# Fitting a minibinder to the anti-sigma F factor antagonist

An arginine projects from a helix of the anti-sigma F factor antagonist of Treponema primitia, placing a positive charge beside a patch of isoleucines, valines and leucines. This surface is the target of a 64-residue helical minibinder.

Target sequence: MEILEVQSGTKLVLFIKGRLDANEGDLLQKRFKQIKIMTTDLTLDLSELKFLSSAGIRVIITIMKEMNAKKGTFAISKISPEVREIFNVVGLIDLFVQDEKYVIVVKEKTEKKAVLTISGNPDLKSGRDLSDHIKELQAQGITEFVLDMSGITTTTPKFEEKLIEIEKETEKKSKLTVLRPPEPPPIVPL

Starting design: SAEARLAFAVELIFDLFRNFPELRSPEDRRLIRRVRRRAAERKDAGDREFFQSALRRFFAILFQ

Folding the sequences together gives this model.
């Protein structure tokens, strides 16, 4: 088991890789006891977790209970296919996991140009994530961007407002081309 | 396999019951006896729904 910790203030994401069984569960719980003192919002990313035992699930539930008891938040952002199978078997998929409403992918990248796609049902969070991706690529020397939005099935007013801001800020230092679907997607509230 | 999936669900039910004192009400103890009985009978798809329902009850208690 490998754990990567990404922290921003009191918000923490744990990326758990490899195996989570009884032995690795004890290690995770021991590390969590140290982390929880300063953590208000905990997210688990299980996208690279290849094995999850019943004891591993019990440890995850223990962590969730402790976060809830201190009135923090707990979520599982992503799961591997192997973990998804297990959650489906035990009937927990809808209780713990929110499927991502949107997907952002760096489809192509050269020395100076990047093509990004955004698909699904973007909201304000996706606007912030898109902005962060663009800023990171600008720091790497990318000066030309194509934003392919042809895969969007619905959108929100807050994403569209954020997109206007993103276009203005990106064009200060870069060339940006936005590829929109031929028919505008439905706008859902919020 | 279907049998392996049911065995995993049953194993988790017992693990939760053993490790969380909130799951030891008289109603939960009766549920555990029913789970043990149903697991021994080795019935098919109706057992999957029963075991998942037991897990949902336990999770509802634990998540409070």
């Amino acid at each position: 088991m490998e754990i990567l910790e990404v922290q921003s203030g009191t918000k923490l994401v744990l990326f758990i890789k490899g195996r989570l069984d009884a032995n690795e569960g004890d290690l995770l719980q021991k590390r969590f006891k140290q982390i929880k003192i300063m953590t208000t919002d905990l997210t688990l990313d299980l996208s690279e977790l290849k094995f999850l035992s019943s004891a591993g699930i019990r440890v995850i539930i223990t962590i969730m209970k402790e976060m809830n008891a201190k009135k923090g938040t707990f979520a599982i952002s992503k799961i591997s296919p192997e973990v998804r199978e297990i959650f489906n078997v035990v009937g927990l998929i809808d209780l713990f996991v929110q499927d991502e409403k949107y997907v952002i992918v760096v489809k192509e990248k050269t020395e100076k140009k990047a093509v990004l796609t955004i698909s699904g049902n973007p909201d304000l969070k996706s606007g912030r994530d898109l902005s962060d991706h663009i800023k990171e690529l600008q720091a790497q020397g990318i000066t030309e961007f194509v934003l392919d939005m042809s895969g969007i099935t619905t959108t929100t007013p807050k994403f569209e407002e954020k997109l206007i801001e993103i276009e203005k800020e990106t064009e200060k230092k870069s060339k940006l081309t936005v590829l929109r679907p031929p028919e505008p997607p439905p706008i859902v509230p919020l | 396999s279907a049998e392996a999936r049911l065995a995993f669900a049953v194993e988790l039910i017992f693990d939760l019951f053993r490790n969380f004192p909130e799951l030891r009400s008289p109603e939960d103890r009766r549920l555990i006896r029913r789970v043990r009985r149903r697991a021994a009978e080795r019935k098919d798809a109706g057992d999957r729904e029963f075991f998942q329902s037991a897990l949902r009850r336990f999770f509802a208690i634990l998540f409070q």

All structures and outcomes here come from computation, not from measurement. Each variant is made from the template, the best design so far, and replaces it only if predicted to bind better.

## 1. F8G

Q: Binder Phe8, in helix 1, rests against target Ser53, Ser54, Ile57, Ile86 and Val90. Does F8G compromise binding?

A: Yes, predicted binding is compromised. Gly8 makes no lasting contact, probably leaving a largely hydrophobic hollow unfilled.

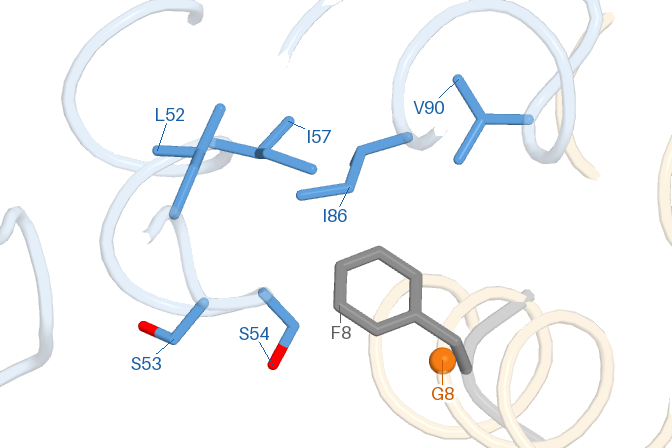
F8G near target Ser54, Ile57, Ile86 and Val90, with the old side chain gray, the new orange and target residues blue. The close-ups each come from a single predicted structure, whose polar contacts are dashed; the text counts only contacts that most of the models share.

## 2. N19R/E22P

Q: Binder Asn19, in helix 1, touches target Arg58, while loop residue Glu22 forms a salt bridge with target Lys65. Would N19R/E22P be an upgrade?

A: No, it is a large predicted downgrade, with no reliable placement on the target. Charge repulsion, a lost salt bridge and a stiffened loop could each contribute.

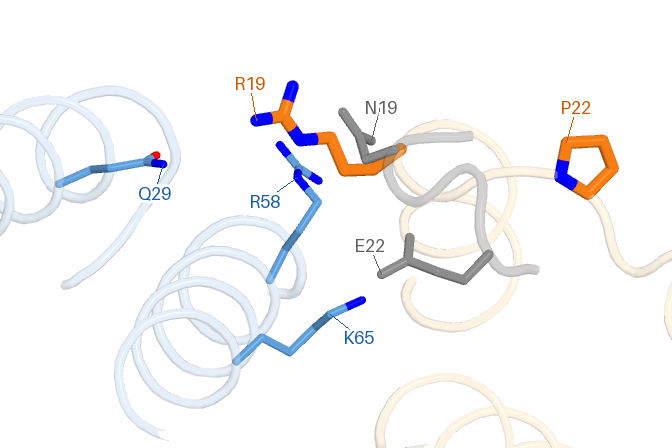
N19R/E22P with target Arg58 and Lys65.

## 3. E22D/L62F

Q: Binder Glu22 pairs with target Lys65. Binder Leu62, in helix 3, touches target Ile61 and Lys65, its backbone hydrogen-bonding to that lysine. Is E22D/L62F a gain or a loss?

A: Seemingly neither: predicted binding is similar, so the template stays. Asp22 keeps the salt bridge, Phe62 adds target Met64 but loses the hydrogen bond, and binder Arg56 bonds to the backbone of target Gly91. These changes may cancel out.

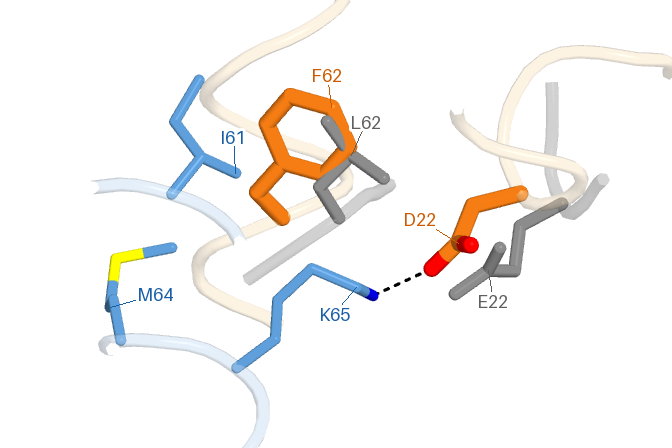
E22D/L62F with target Ile61, Met64 and Lys65.

## 4. L55I/L62H

Q: In binder helix 3, Leu55 touches target Val90, and Leu62 meets target Ile61 and Lys65. Does L55I/L62H improve binding?

A: No, predicted binding is far worse, and the docking is uncertain. Polar histidine may suit target Ile61 poorly, but this pair cannot assign the blame.

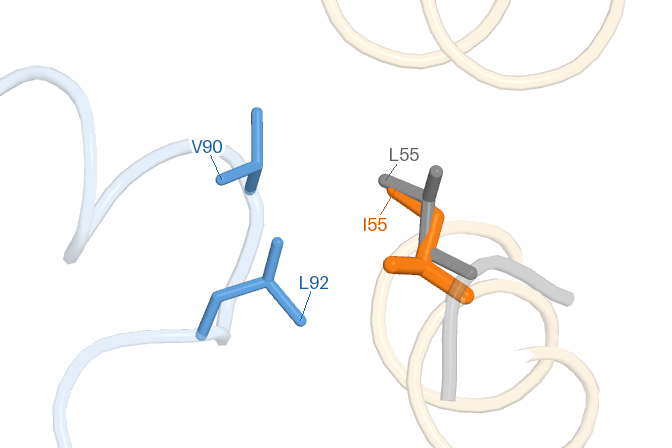
L55I with target Val90 and Leu92.

## 5. F20R/Q52E

Q: Binder loop residue Phe20 covers target Arg58, Ile61, Thr62 and Lys65. Binder Gln52, in helix 3, hydrogen-bonds to the target backbone at Asn88 and Val89. Does F20R/Q52E retain, exceed or fall short of the template's binding?

A: It falls far short in the prediction, leaving no trustworthy contacts to inspect. An arginine between positive target residues is plausibly repelled, and glutamate cannot donate hydrogen bonds as glutamine does.

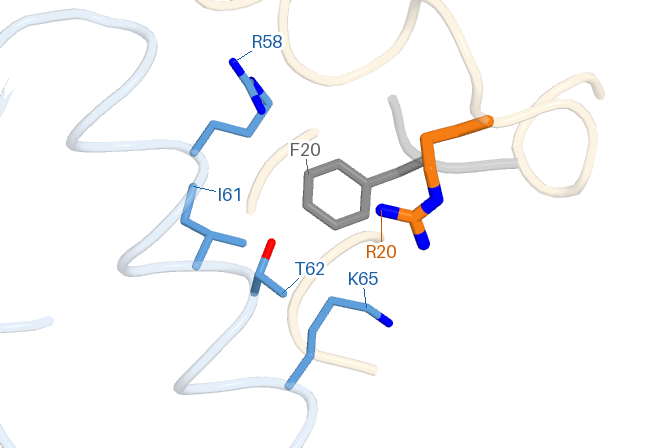
F20R, laid onto the template's pose, with target Arg58, Ile61, Thr62 and Lys65.

## 6. F63L

Q: Binder Phe63, in helix 3, leans on target Met64. Does F63L favor or disfavor binding?

A: It is predicted to do neither, so Phe63 stays. Leu63 touches target Met64 and Leu95, suggesting that a hydrophobic side chain suffices without a ring.

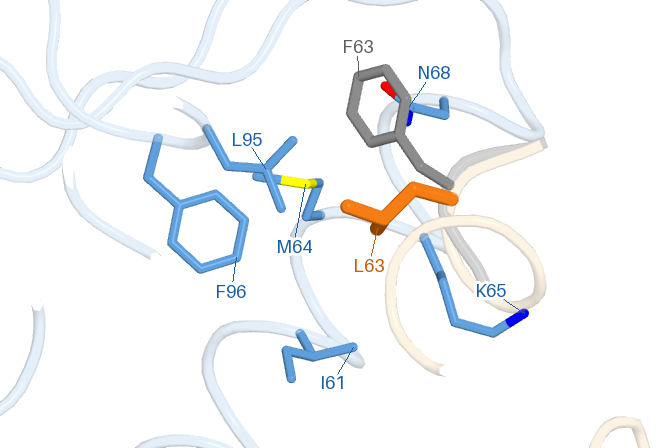
F63L with target Met64, Leu95 and their neighbors.

## 7. N19Y/L55Y

Q: Binder Asn19 meets target Arg58, and binder Leu55 meets target Val90. Does N19Y/L55Y compromise binding?

A: Yes, modelled binding weakens. Each tyrosine keeps its predecessor's partner, so the contacts do not explain the loss.

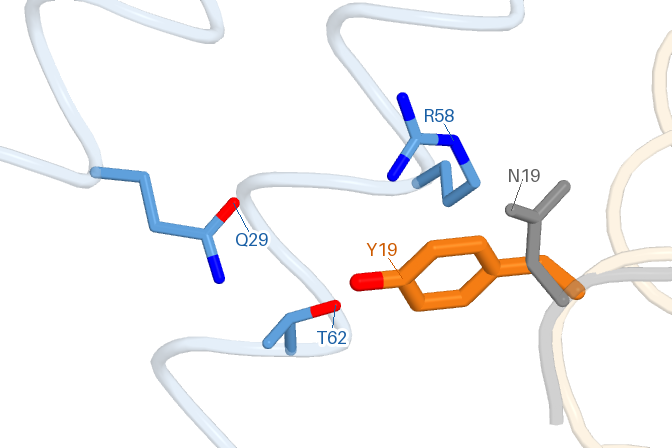
N19Y with target Gln29, Arg58 and Thr62.

## 8. Q52K/L55F

Q: Binder Gln52 bonds to the target backbone at Asn88 and Val89, while binder Leu55 touches target Val90. Would swapping in Q52K/L55F be an upgrade?

A: No, a predicted downgrade. Lys52 touches target Val89 without the hydrogen bonds, Phe55 shifts to target Ile61 and Leu92, and binder Phe63 gains target Lys65. Either mutation could loosen the grip around target Val89 and Val90.

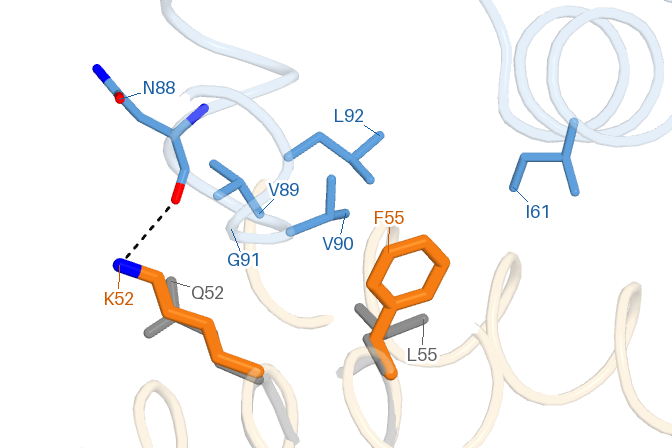
Q52K/L55F with target Ile61, Asn88, Val89, Val90 and Leu92.

## 9. F8W/Q52H

Q: Binder Phe8 sits among target Ile57, Ile86 and Val90, and binder Gln52 holds the target backbone at Asn88 and Val89. Is F8W/Q52H a gain or a loss?

A: A large predicted loss. Trp8 keeps the packing and adds a hydrogen bond to the backbone of target Leu52. His52 bonds to target Val89 but no longer Asn88. Crowding by tryptophan or the missing bond might outweigh the addition.

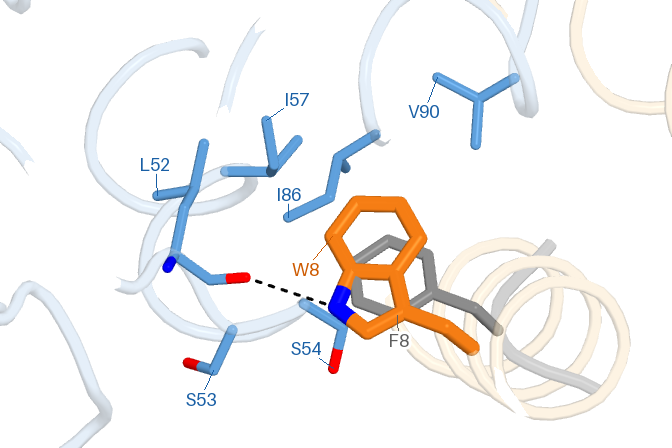
F8W with target Leu52, Ile57, Ile86 and Val90.

## 10. N19D/F20H

Q: Binder Asn19 and Phe20 both touch target Arg58, with Phe20 extending over Ile61, Thr62 and Lys65. Does N19D/F20H improve binding?

A: No, computed binding is much worse. Asp19 forms a salt bridge with target Arg58 and His20 hydrogen-bonds to target Lys65, but the phenylalanine's packing disappears and binder Arg18 sits near the like-charged Arg58. The new polar contacts apparently cannot repay those costs.

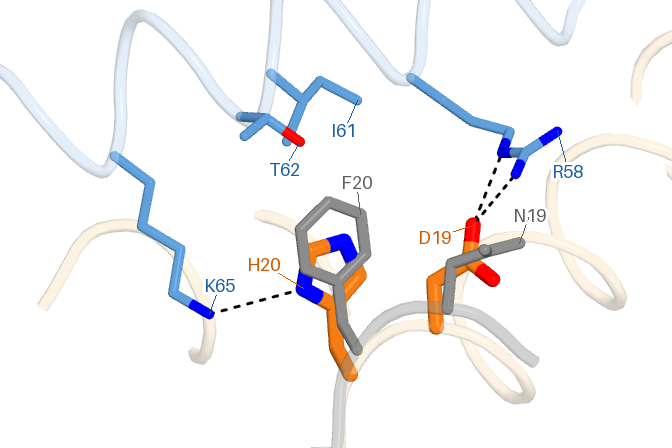
N19D/F20H with target Arg58, Ile61, Thr62 and Lys65.

## 11. F20T

Q: Binder Phe20 lies along the target helix from Arg58 to Lys65. Does F20T retain, exceed or fall short of the template's binding?

A: It is predicted to fall short. Thr20 has no stable contact, which suggests that this position needs a large nonpolar side chain to reach and cover the helix.

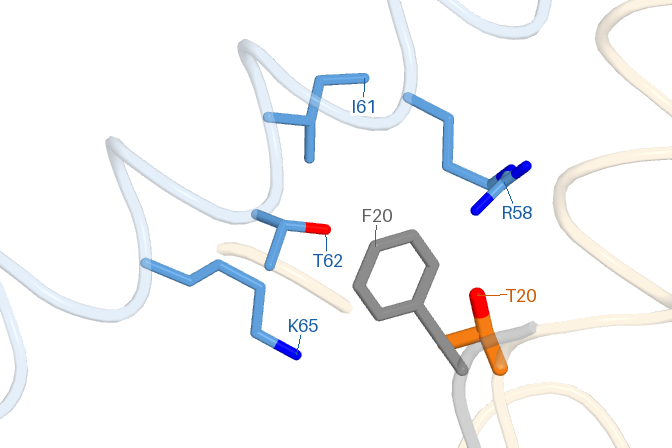
F20T with target Arg58, Ile61, Thr62 and Lys65.

## 12. F59G

Q: Binder Phe59, in helix 3, nestles against target Ile61, Leu92 and Leu95. Does F59G favor or disfavor binding?

A: It disfavors predicted binding. Gly59 only grazes target Leu95. Lost hydrophobic packing is the likely cause, and glycine may also weaken the helix.

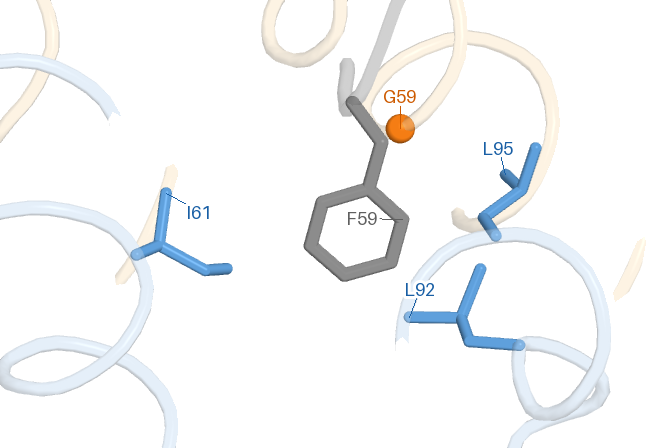
F59G with target Ile61, Leu92 and Leu95.

## 13. N19R/I61V

Q: Binder Asn19 touches target Arg58, while the binder's own Ile61, in helix 3, has no persistent target contact. Does N19R/I61V compromise binding?

A: Yes, predicted binding suffers. Arg19 brings positive charge against target Arg58, which loses its contact with binder Phe20. Val61 stays off the interface, so repulsion is the likelier cause, though it is not isolated.

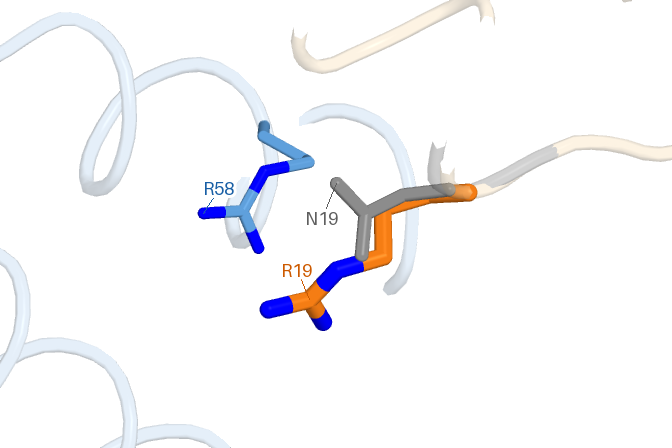
N19R with target Arg58.

## 14. E22G/L62Y

Q: Binder Glu22 and Leu62 both engage target Lys65, and Leu62 also touches target Ile61. Would E22G/L62Y be an upgrade?

A: No, a steep predicted downgrade, without a dependable bound arrangement. Since E22D/L62F is tolerated, a ring alone seems an unlikely cause. The lost charge, a floppier loop or the tyrosine hydroxyl could be responsible.

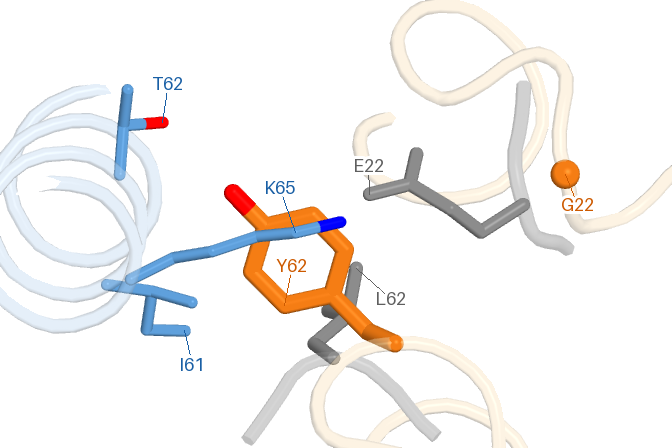
E22G/L62Y with target Ile61, Thr62 and Lys65.

## 15. F8L/I61A

Q: Binder Phe8 contacts target Ser53, Ser54, Ile57, Ile86 and Val90, while binder Ile61 has no regular target partner. Is F8L/I61A a gain or a loss?

A: A predicted gain, and this variant becomes the template. Leu8 keeps target Ser54, Ile86 and Val90, and Ala61 remains off the interface. Binder Arg56 gains a salt bridge with target Asp94 and a hydrogen bond to the Gly91 backbone, and binder Phe59 reaches target Met64. Binder Glu11 and Phe20 lose packing against target Ser54 and Arg58, respectively. Smaller side chains may let helix 3 settle more snugly, but neither mutation can take sole credit.

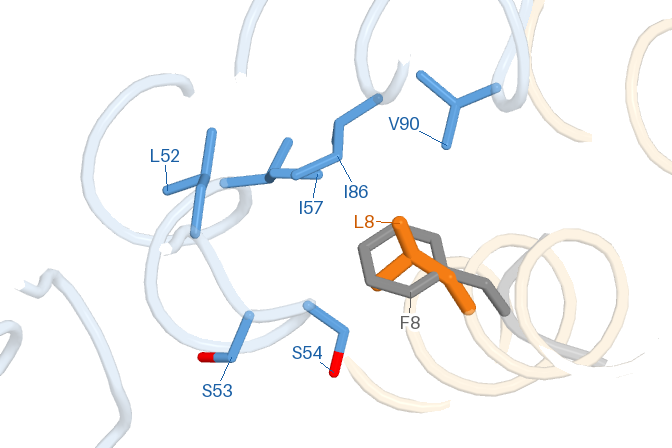
F8L with target Ser54, Ile57, Ile86 and Val90.

## 16. L55I

Q: In the template carrying F8L/I61A, binder Leu55 rests on target Val90. Does L55I improve binding?

A: Yes, predicted binding improves, and the mutation is kept. Ile55 touches target Leu92 as well as Val90, although binder Leu16 and Phe20 lose contact with target Ile61. Isoleucine's branching probably fits this spot better. That casts suspicion on L62H in variant 4, although the template there differs.

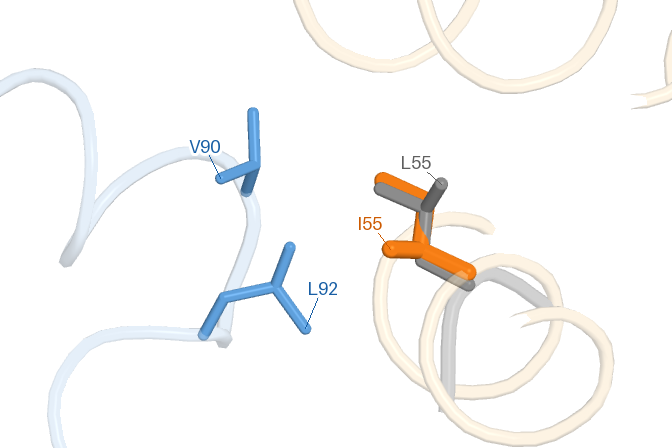
L55I with target Val90 and Leu92.

## What this target wants

The best design carries F8L/L55I/I61A. It is predicted to bind far better than the start, with a confidently modelled interface.

Final design: SAEARLALAVELIFDLFRNFPELRSPEDRRLIRRVRRRAAERKDAGDREFFQSAIRRFFAALFQ

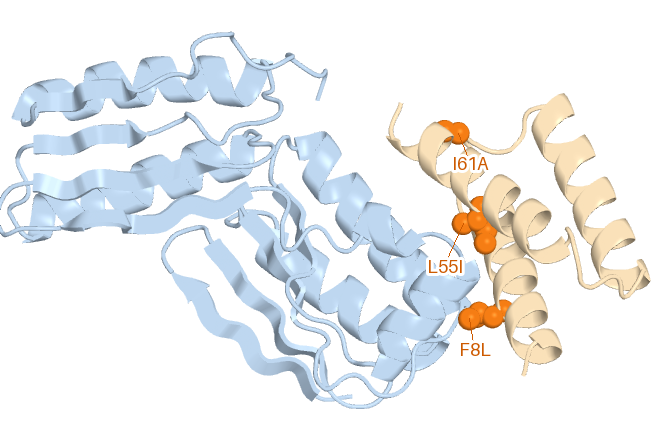
The final complex, with the target pale blue, the binder pale orange and the F8L/L55I/I61A side chains as orange spheres.

The predictions favor a hydrophobic center of well-fitted side chains: binder Leu8 against target Ile86 and Val90, Ile55 against target Val90 and Leu92, and Phe59 among target Ile61, Met64, Leu92, Leu95 and Phe96. Binder Phe20 covers target Arg58, Thr62 and Lys65 in the final model. Position 63 accepts leucine or phenylalanine, as does 62 when paired with E22D, and the gain with Leu8 comes alongside alanine at binder position 61.

Around this center, the favored design has Gln52 bonding to the target backbone, an acidic residue at 22 facing target Lys65, Asp15 bonding to target Ser54, and Arg5 and Arg56 pairing with target Glu85 and Asp94.

The predictions argue against glycine at binder position 8 or 59 and threonine at 20. Less directly, through paired mutations, they discourage positive charge near target Arg58, replacing Gln52, aromatic rings at 55, and polar groups at 20 or 62.